# A minibinder for a bacterial DUF1273 domain-containing protein

Target sequence: MKKTVCFTGHRVLSESAKQLFSRLYTVLEKLVTEQGITDFYAGGAVGFDTIAAKCVLRLRDALKEGAEVRLHLVLPCCNEDQTKNWTAEQKYEFRCILQRADSVEYTAQKHDPQCMGRRNAKLVEYATHYCVCYYDINHRSGTAQTVNLAKQKGLQIINLFTT

Starting binder, 84 residues: QALRDLFADDDDDDDDDDDEAERAFEAFQAFFDALHNFLEAQAKKYKKAGDKEMAKFFKFLLDIQYRLQELFVDDFREYKEERQ

Here is the predicted structure of the unmutated complex.
Amino acid sequence: MKKTVCFTGHRVLSESAKQLFSRLYTVLEKLVTEQGITDFYAGGAVGFDTIAAKCVLRLRDALKEGAEVRLHLVLPCCNEDQTKNWTAEQKYEFRCILQRADSVEYTAQKHDPQCMGRRNAKLVEYATHYCVCYYDINHRSGTAQTVNLAKQKGLQIINLFTT
Amino acid sequence: QALRDLFADDDDDDDDDDDEAERAFEAFQAFFDALHNFLEAQAKKYKKAGDKEMAKFFKFLLDIQYRLQELFVDDFREYKEERQ
């Protein structure tokens, strides 16, 4: 039976992307090598989602035949709608991640007001062991709502956000 | 570091500097797209041919290409943030 993780986190980071990448990579490496996690589900958003996807891909490349590591993208709408207002580098990073992901699922074709919520519910549905997240617990947010769904499902929560 | 040098311009006009940096970034994207496509095609070619050593070699080059691509994107983002 596959052991899986979902990601959820803020789009805006309160620390350098390099520091967060390093801390997250260490966490994910342990989940793969010590806990037997094989499959990671990410939402494809800017910020934490991008860092998480890049970590999974880096880990997949580093471990090669030593472990099974797969990145699955669960996207709220078509690429055009999702990236419409993103910067050139954000669009490029997304395209590169999309090209390298092991699977891609679109939970809607066009953007609508509920598409992010539906995508987030799917992320939690696919997770079996952990929700790895990045959010301020003292602030209401869509990330906090997704983490609450993960708690209700009984997933272990690993929050990388520091105050 | 090389991306920062490429994006830096000694003109006094900040708008021209931003336009040149964006054009350089776009050219950089095209370069990495072409390099990726070539390396991926070679890796697939040798995998189909059963040549494990050559397939591993081109997979290794793909890993390097991905790392370089990530470094350049990170440097470009830092360049833009420092100029804001």

The site on this DUF1273 protein is mostly helical, with Tyr92 and Cys96 lying among charged residues such as Lys54, Arg58, Glu89, Glu93 and Arg95. The binder meets it with its second and third helices, and all mutations are in the binder. Every structure and outcome here is a computed prediction, with no assay behind it.

## Around the target's Tyr92 and Arg58

Q: In the opening round, binder Phe25 rests against the target's Ala88, Glu89 and Tyr92. How does p.Phe25Asn stack up against the starting design?

A: Far behind in predicted binding, with no reliable placement on the target. A small polar amide probably cannot replace the ring's broad nonpolar surface.

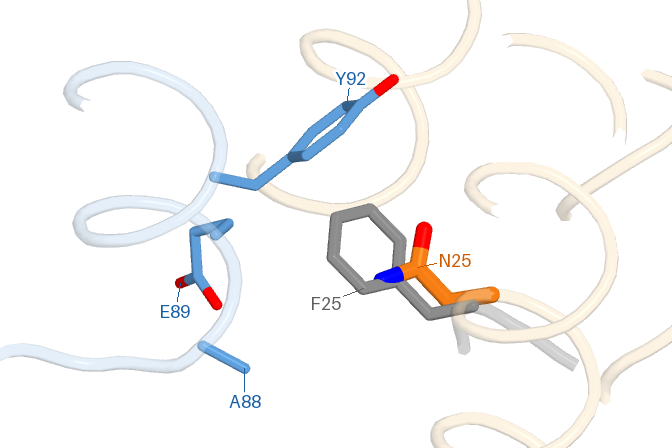
The p.Phe25Asn variant is overlaid on the earlier pose by Ala88, Glu89 and Tyr92, with the old side chain gray, the new one orange and target residues blue. Here and below, any dashes link polar atoms that lie close in one sampled model; the discussion ignores those that don't recur across predictions.

Q: Binder Asp63 sits near another acid, the target's Asp61. Does p.Asp63Ala strengthen the binder's hold?

A: Yes, predicted binding improves, and the mutation is kept. Alanine makes no steady contact here, so relief of repulsion is the likely cause. Elsewhere, the target's Lys54 loses its salt bridge with binder Asp74 and its like-charge encounter with binder Arg77.

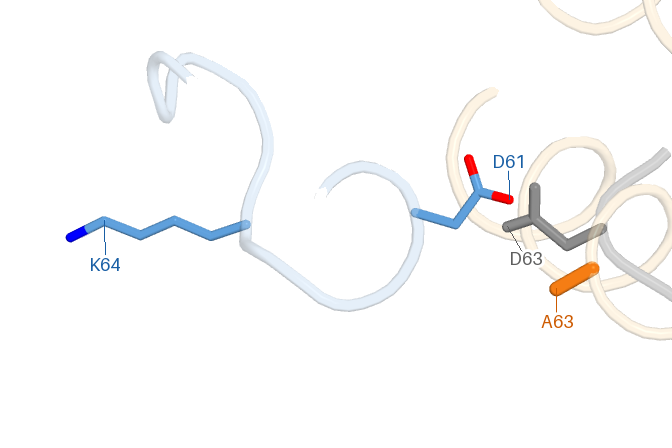
Here p.Asp63Ala appears with the target's Asp61 and Lys64.

Q: Binder Gln29 lies against the target's Tyr92 and hydrogen-bonds to its Arg95. What does p.Gln29Ser do to affinity?

A: It reduces predicted affinity. Serine still meets Tyr92 but loses the hydrogen bond, and may be too short to fill the space. A new salt bridge from binder Lys56 to target Glu65 does not compensate.

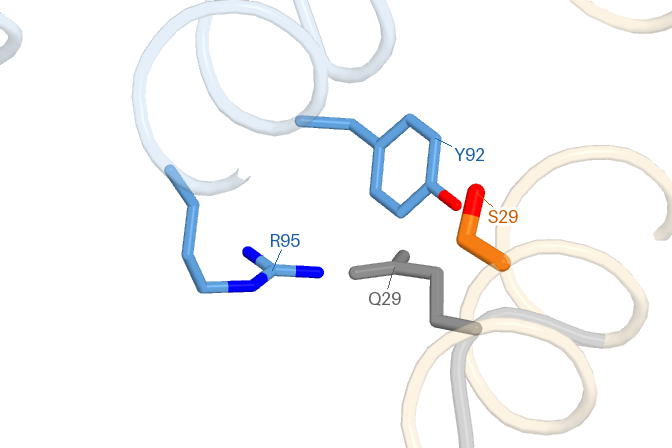
The view shows p.Gln29Ser with the target's Tyr92 and Arg95.

Q: Binder Glu70 leans on the target's Lys54 and forms a salt bridge with its Arg58. Suppose p.Glu70Lys were present: would this be a poorer binder?

A: Yes, a poorer one by prediction. The binder sits differently, with Lys70 only grazing target Tyr92. A positive charge is probably unwelcome beside Lys54 and Arg58.

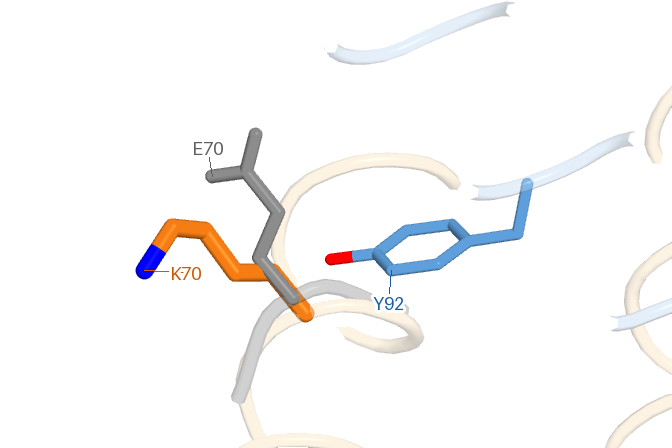
The old binder is overlaid on the p.Glu70Lys pose, with the target's Tyr92.

Q: Return to binder Phe25, against the target's Ala88, Glu89 and Tyr92. We need to at least match the best design so far. Does p.Phe25Pro clear that bar?

A: No, predicted binding falls far short, and no dependable pose emerges. Proline removes the aromatic surface and, lacking a backbone NH, may also disturb the helix.

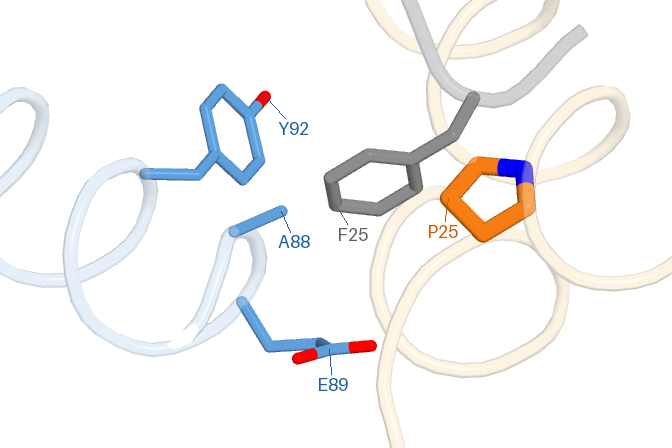
The p.Phe25Pro variant is overlaid on the earlier pose by the target's Ala88, Glu89 and Tyr92.

Q: Histidine offers that same target patch a different ring. How does p.Phe25His compare with the best design so far?

A: Far behind in computed binding, again without a trustworthy pose. Histidine is smaller and more polar, so all three replacements suggest a need for a large hydrophobic ring.

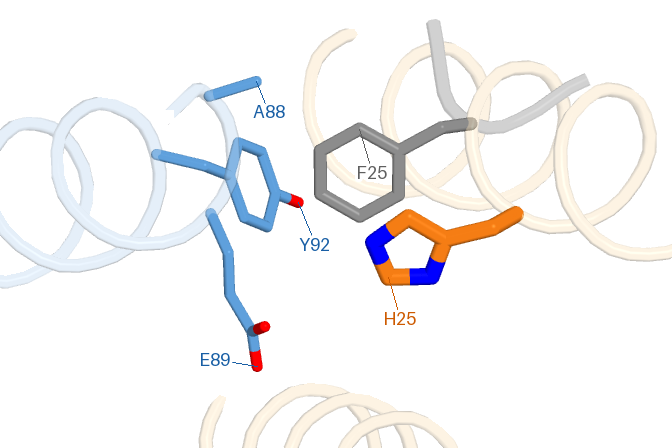
Here p.Phe25His appears with the target's Ala88, Glu89 and Tyr92.

## Along the binder's third helix

Q: Binder Lys59 has no steady partner on the target. Does p.Lys59Arg tighten the hold?

A: Yes, predicted binding strengthens, and arginine stays. It just brushes the target's Glu65. The opposite charges may help, but so faint a contact explains little.

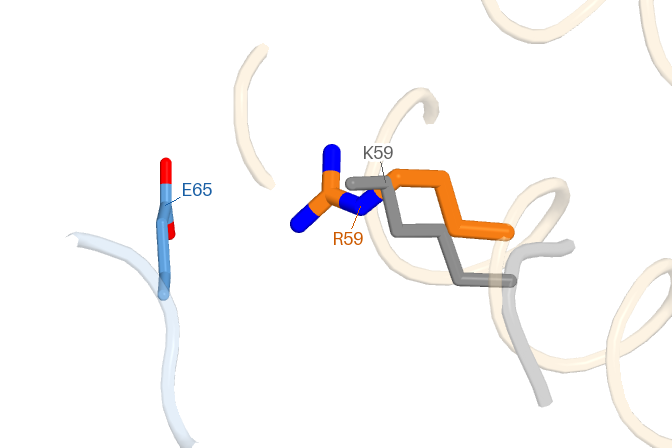
The view shows p.Lys59Arg with the target's Glu65.

Q: Binder Val73 nestles against the target's Tyr92 and Glu93. A basic question: what does p.Val73Pro do to affinity?

A: It cuts predicted affinity sharply, leaving the binder's position uncertain. Proline probably distorts the helix that carries much of the interface, so this says little about other side chains here.

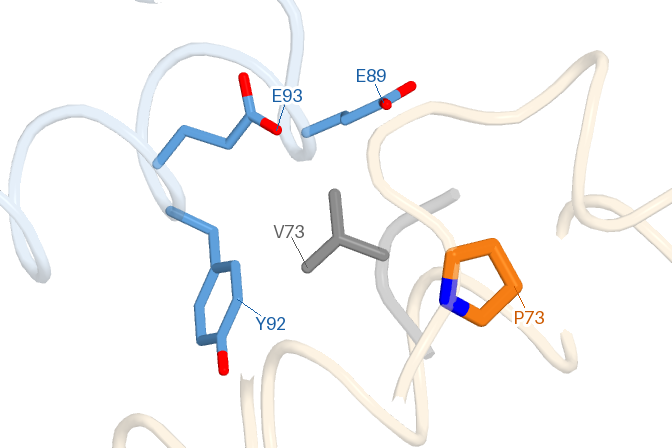
Here p.Val73Pro appears with the target's Glu89, Tyr92 and Glu93.

Q: Binder Asp74 lies near the like charge of the target's Glu93. With p.Asp74Leu, would we have a poorer binder?

A: Yes, a far poorer one in the model, with no convincing pose. The listed repulsion cannot explain that. Asp74 bridges to target Lys54 in the starting design, so these charged surroundings may suit an acid better than a hydrophobic group.

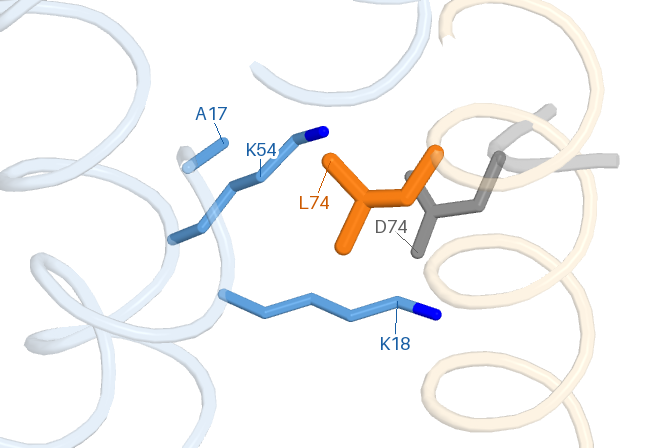
The view shows p.Asp74Leu with the target's Ala17, Lys18 and Lys54.

Q: Binder Glu70 still touches the target's Lys54 and pairs with its Arg58. Is p.Glu70Met at least as good as the best design so far?

A: Yes, it surpasses it in predicted binding and is carried forward. Methionine gives up the salt bridge but lies against the target's Lys54, Glu93 and Cys96. Binder Tyr66 also reaches target Leu57, and binder Gln69 hydrogen-bonds to target Tyr92. A flexible nonpolar chain probably fits against cysteine and the carbon stems of the charged residues, without the repulsion lysine would bring.

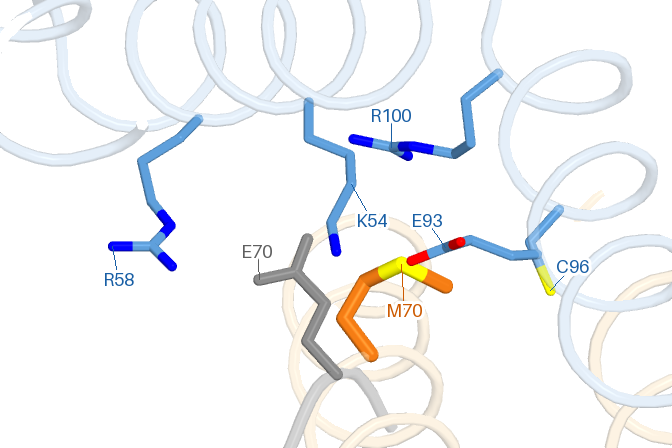
Here p.Glu70Met appears with the target's Lys54, Arg58, Glu93, Cys96 and Arg100.

## A binder loop and the polar rim

Q: Binder Asp16 sits in a loop, with no steady target contact. How does p.Asp16Glu stack up?

A: Roughly level in predicted binding, and it is not adopted. Glutamate finds no partner either, and keeping the charge presumably changes little.

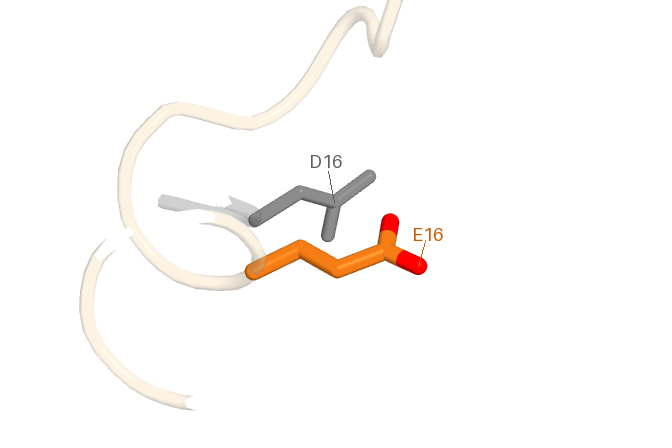
The view shows p.Asp16Glu, with no target residue near enough to draw.

Q: Binder Gln29 still meets the target's Tyr92 and hydrogen-bonds to its Arg95. Does p.Gln29Arg strengthen binding?

A: No, predicted binding stays about where it was, and glutamine remains. Like serine, arginine keeps the Tyr92 contact and loses the hydrogen bond. Since only serine suffers, length may matter more than that bond.

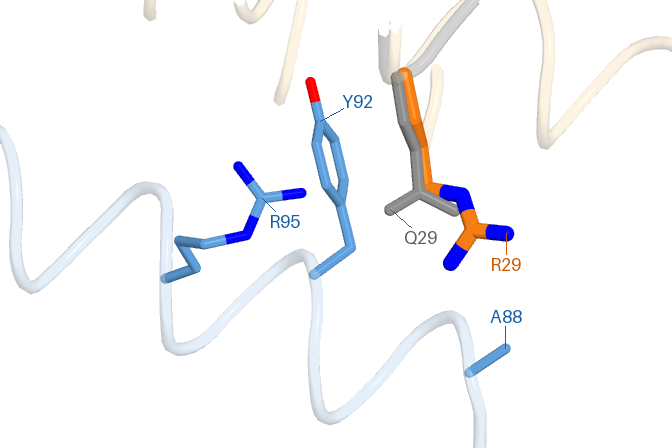
Here p.Gln29Arg appears with the target's Ala88, Tyr92 and Arg95.

Q: Binder Arg59 now only skims the target's Arg100. What does p.Arg59Trp do to affinity?

A: It leaves predicted affinity about the same, so arginine stays. Tryptophan makes no steady contact, which casts doubt on charge pairing as the reason arginine beat lysine.

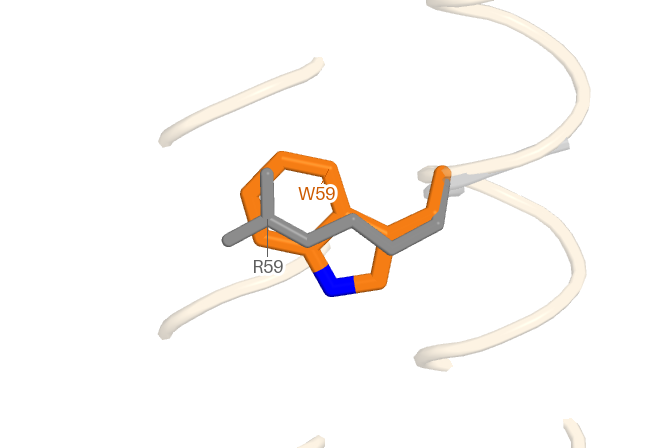
The view shows p.Arg59Trp, with no target residue within drawing range.

Q: Binder Asp33 forms a salt bridge with the target's Arg95, while binder Glu78 now has no steady partner. Would p.Asp33Ser + p.Glu78Arg make a poorer binder?

A: Yes, far poorer by prediction, with no reliable pose. Losing the bridge could be responsible. So could placing arginine at a position that initially pairs with target Lys18, and this round cannot separate the two.

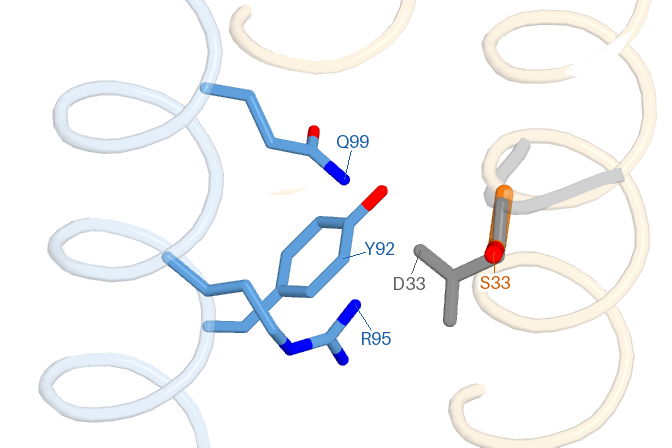
The variant carrying p.Asp33Ser is overlaid on the earlier pose by the target's Tyr92, Arg95 and Gln99.

Q: Binder Arg67 lies against the target's Arg58 despite their like charges. Does p.Arg67Asp at least equal the best design so far?

A: Yes, it about matches it in predicted binding, but is not kept. Aspartate ends up near the target's Asp61, apparently trading one repulsion for another.

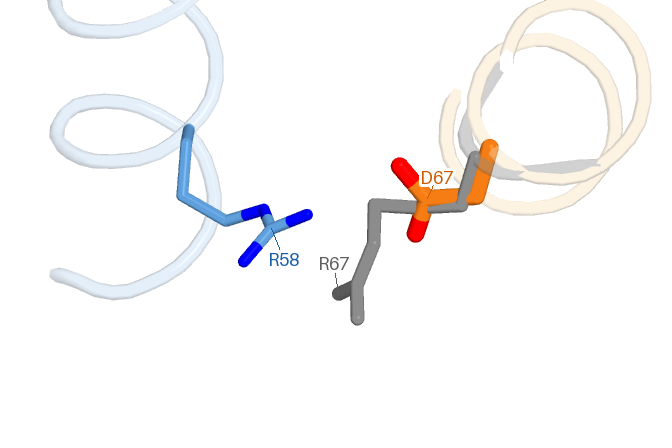
Here p.Arg67Asp appears with the target's Arg58.

Q: Binder Lys56 pairs with target Glu65. Binder Asp74, near target Glu93, again bridges to target Lys54. How does p.Lys56Arg + p.Asp74Tyr compare?

A: Far behind in predicted binding, with no credible pose. Suspicion falls on position 74, since arginine preserves the charge at 56 and leucine at 74 fares similarly, but neither mutation is tested alone.

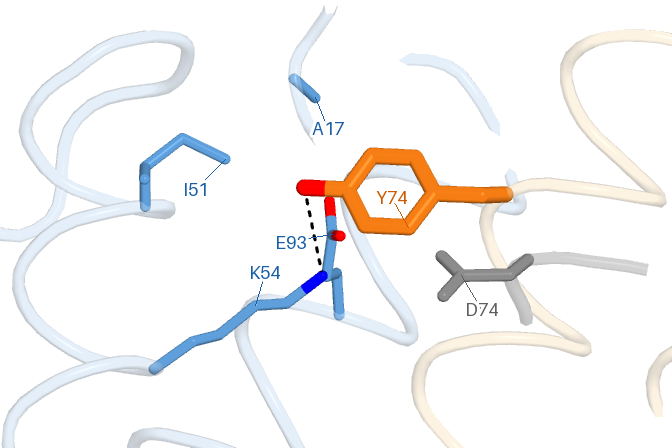
The view shows p.Asp74Tyr with the target's Ala17, Ile51, Lys54 and Glu93.

## Aromatic contacts near the target's Leu57 and Glu89

Q: Binder Tyr66 rests on the target's Leu57 and Arg100, and binder Phe76 on its Glu89. Does p.Tyr66Phe + p.Phe76Tyr strengthen the hold?

A: Yes, predicted binding improves, and both are kept. Phe66 retains those contacts and adds the target's Cys96 and Ile97, while Tyr76 stays on Glu89. Shedding a hydroxyl may let ring 66 settle into a nonpolar patch, though the credit belongs to the pair.

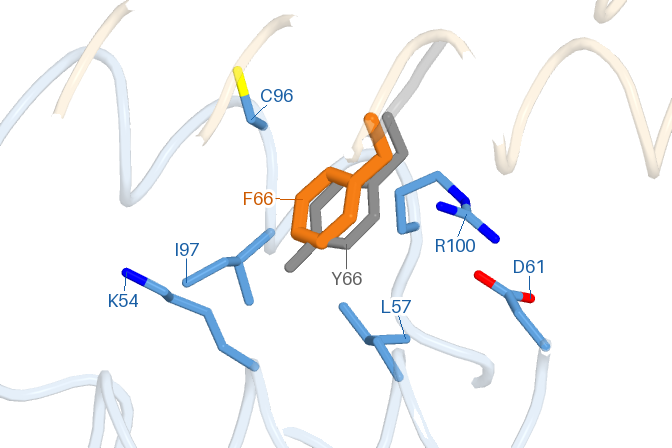
Here p.Tyr66Phe appears with the target's Lys54, Leu57, Asp61, Cys96, Ile97 and Arg100.

Q: Binder Gln29 contacts the target's Tyr92 and Arg95, and binder Tyr76 its Glu89. What does p.Gln29Ser + p.Tyr76Phe do to affinity?

A: It reduces predicted affinity, and neither is adopted. Ser29 keeps Tyr92 but loses the hydrogen bond to Arg95, Phe76 stays on Glu89, and binder Phe72 gains contact with Tyr92. Serine's earlier showing could account for the loss, leaving the value of the hydroxyl at 76 unresolved.

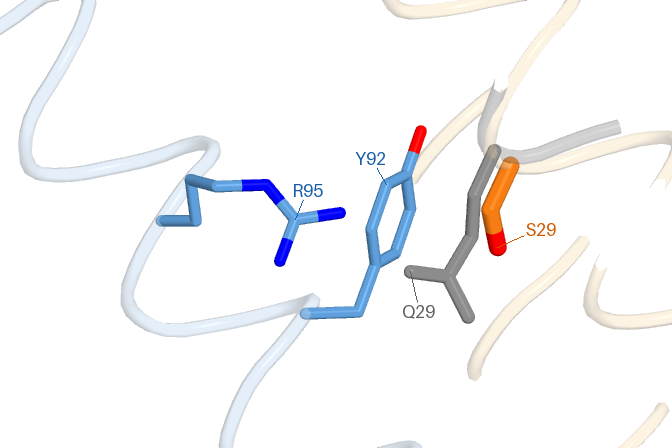
The view shows p.Gln29Ser with the target's Tyr92 and Arg95.

## What this target wants

The best design overall carries p.Lys59Arg + p.Asp63Ala + p.Tyr66Phe + p.Glu70Met + p.Phe76Tyr. It is predicted to bind far better than the start, with a confidently modelled interface.

Final binder: QALRDLFADDDDDDDDDDDEAERAFEAFQAFFDALHNFLEAQAKKYKKAGDKEMAKFFRFLLAIQFRLQMLFVDDYREYKEERQ

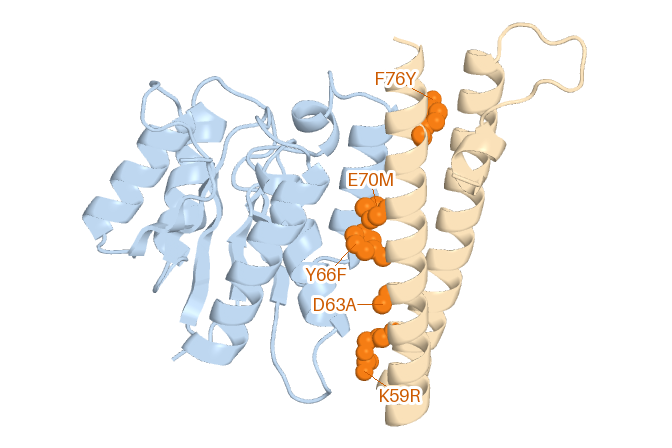
The final complex shows the target in pale blue and the binder in pale orange, with side chains that differ from the start as orange spheres.

The predictions favor a nonpolar center: binder Phe25 and Val73 against target Tyr92, and flexible Met70 by target Cys96. Phe66 on the target's Leu57 and Ile97 and Tyr76 on its Glu89 are favored together.

Around this center, they favor a long side chain at binder position 29, a small neutral one at 63 facing target Asp61, and retention of Asp74. The final model also keeps salt bridges from binder Asp33, Lys56, Arg77 and Lys80 to target Arg95, Glu65, Glu93 and Glu89 respectively, though none is tested alone. Binder positions 16 and 67 tolerate the changes tried, and 59 does about as well with tryptophan as with arginine.

The predictions weigh against smaller or more polar residues at binder position 25, serine at 29, lysine at 70, bulky uncharged residues at 74, and proline within the contacting helices.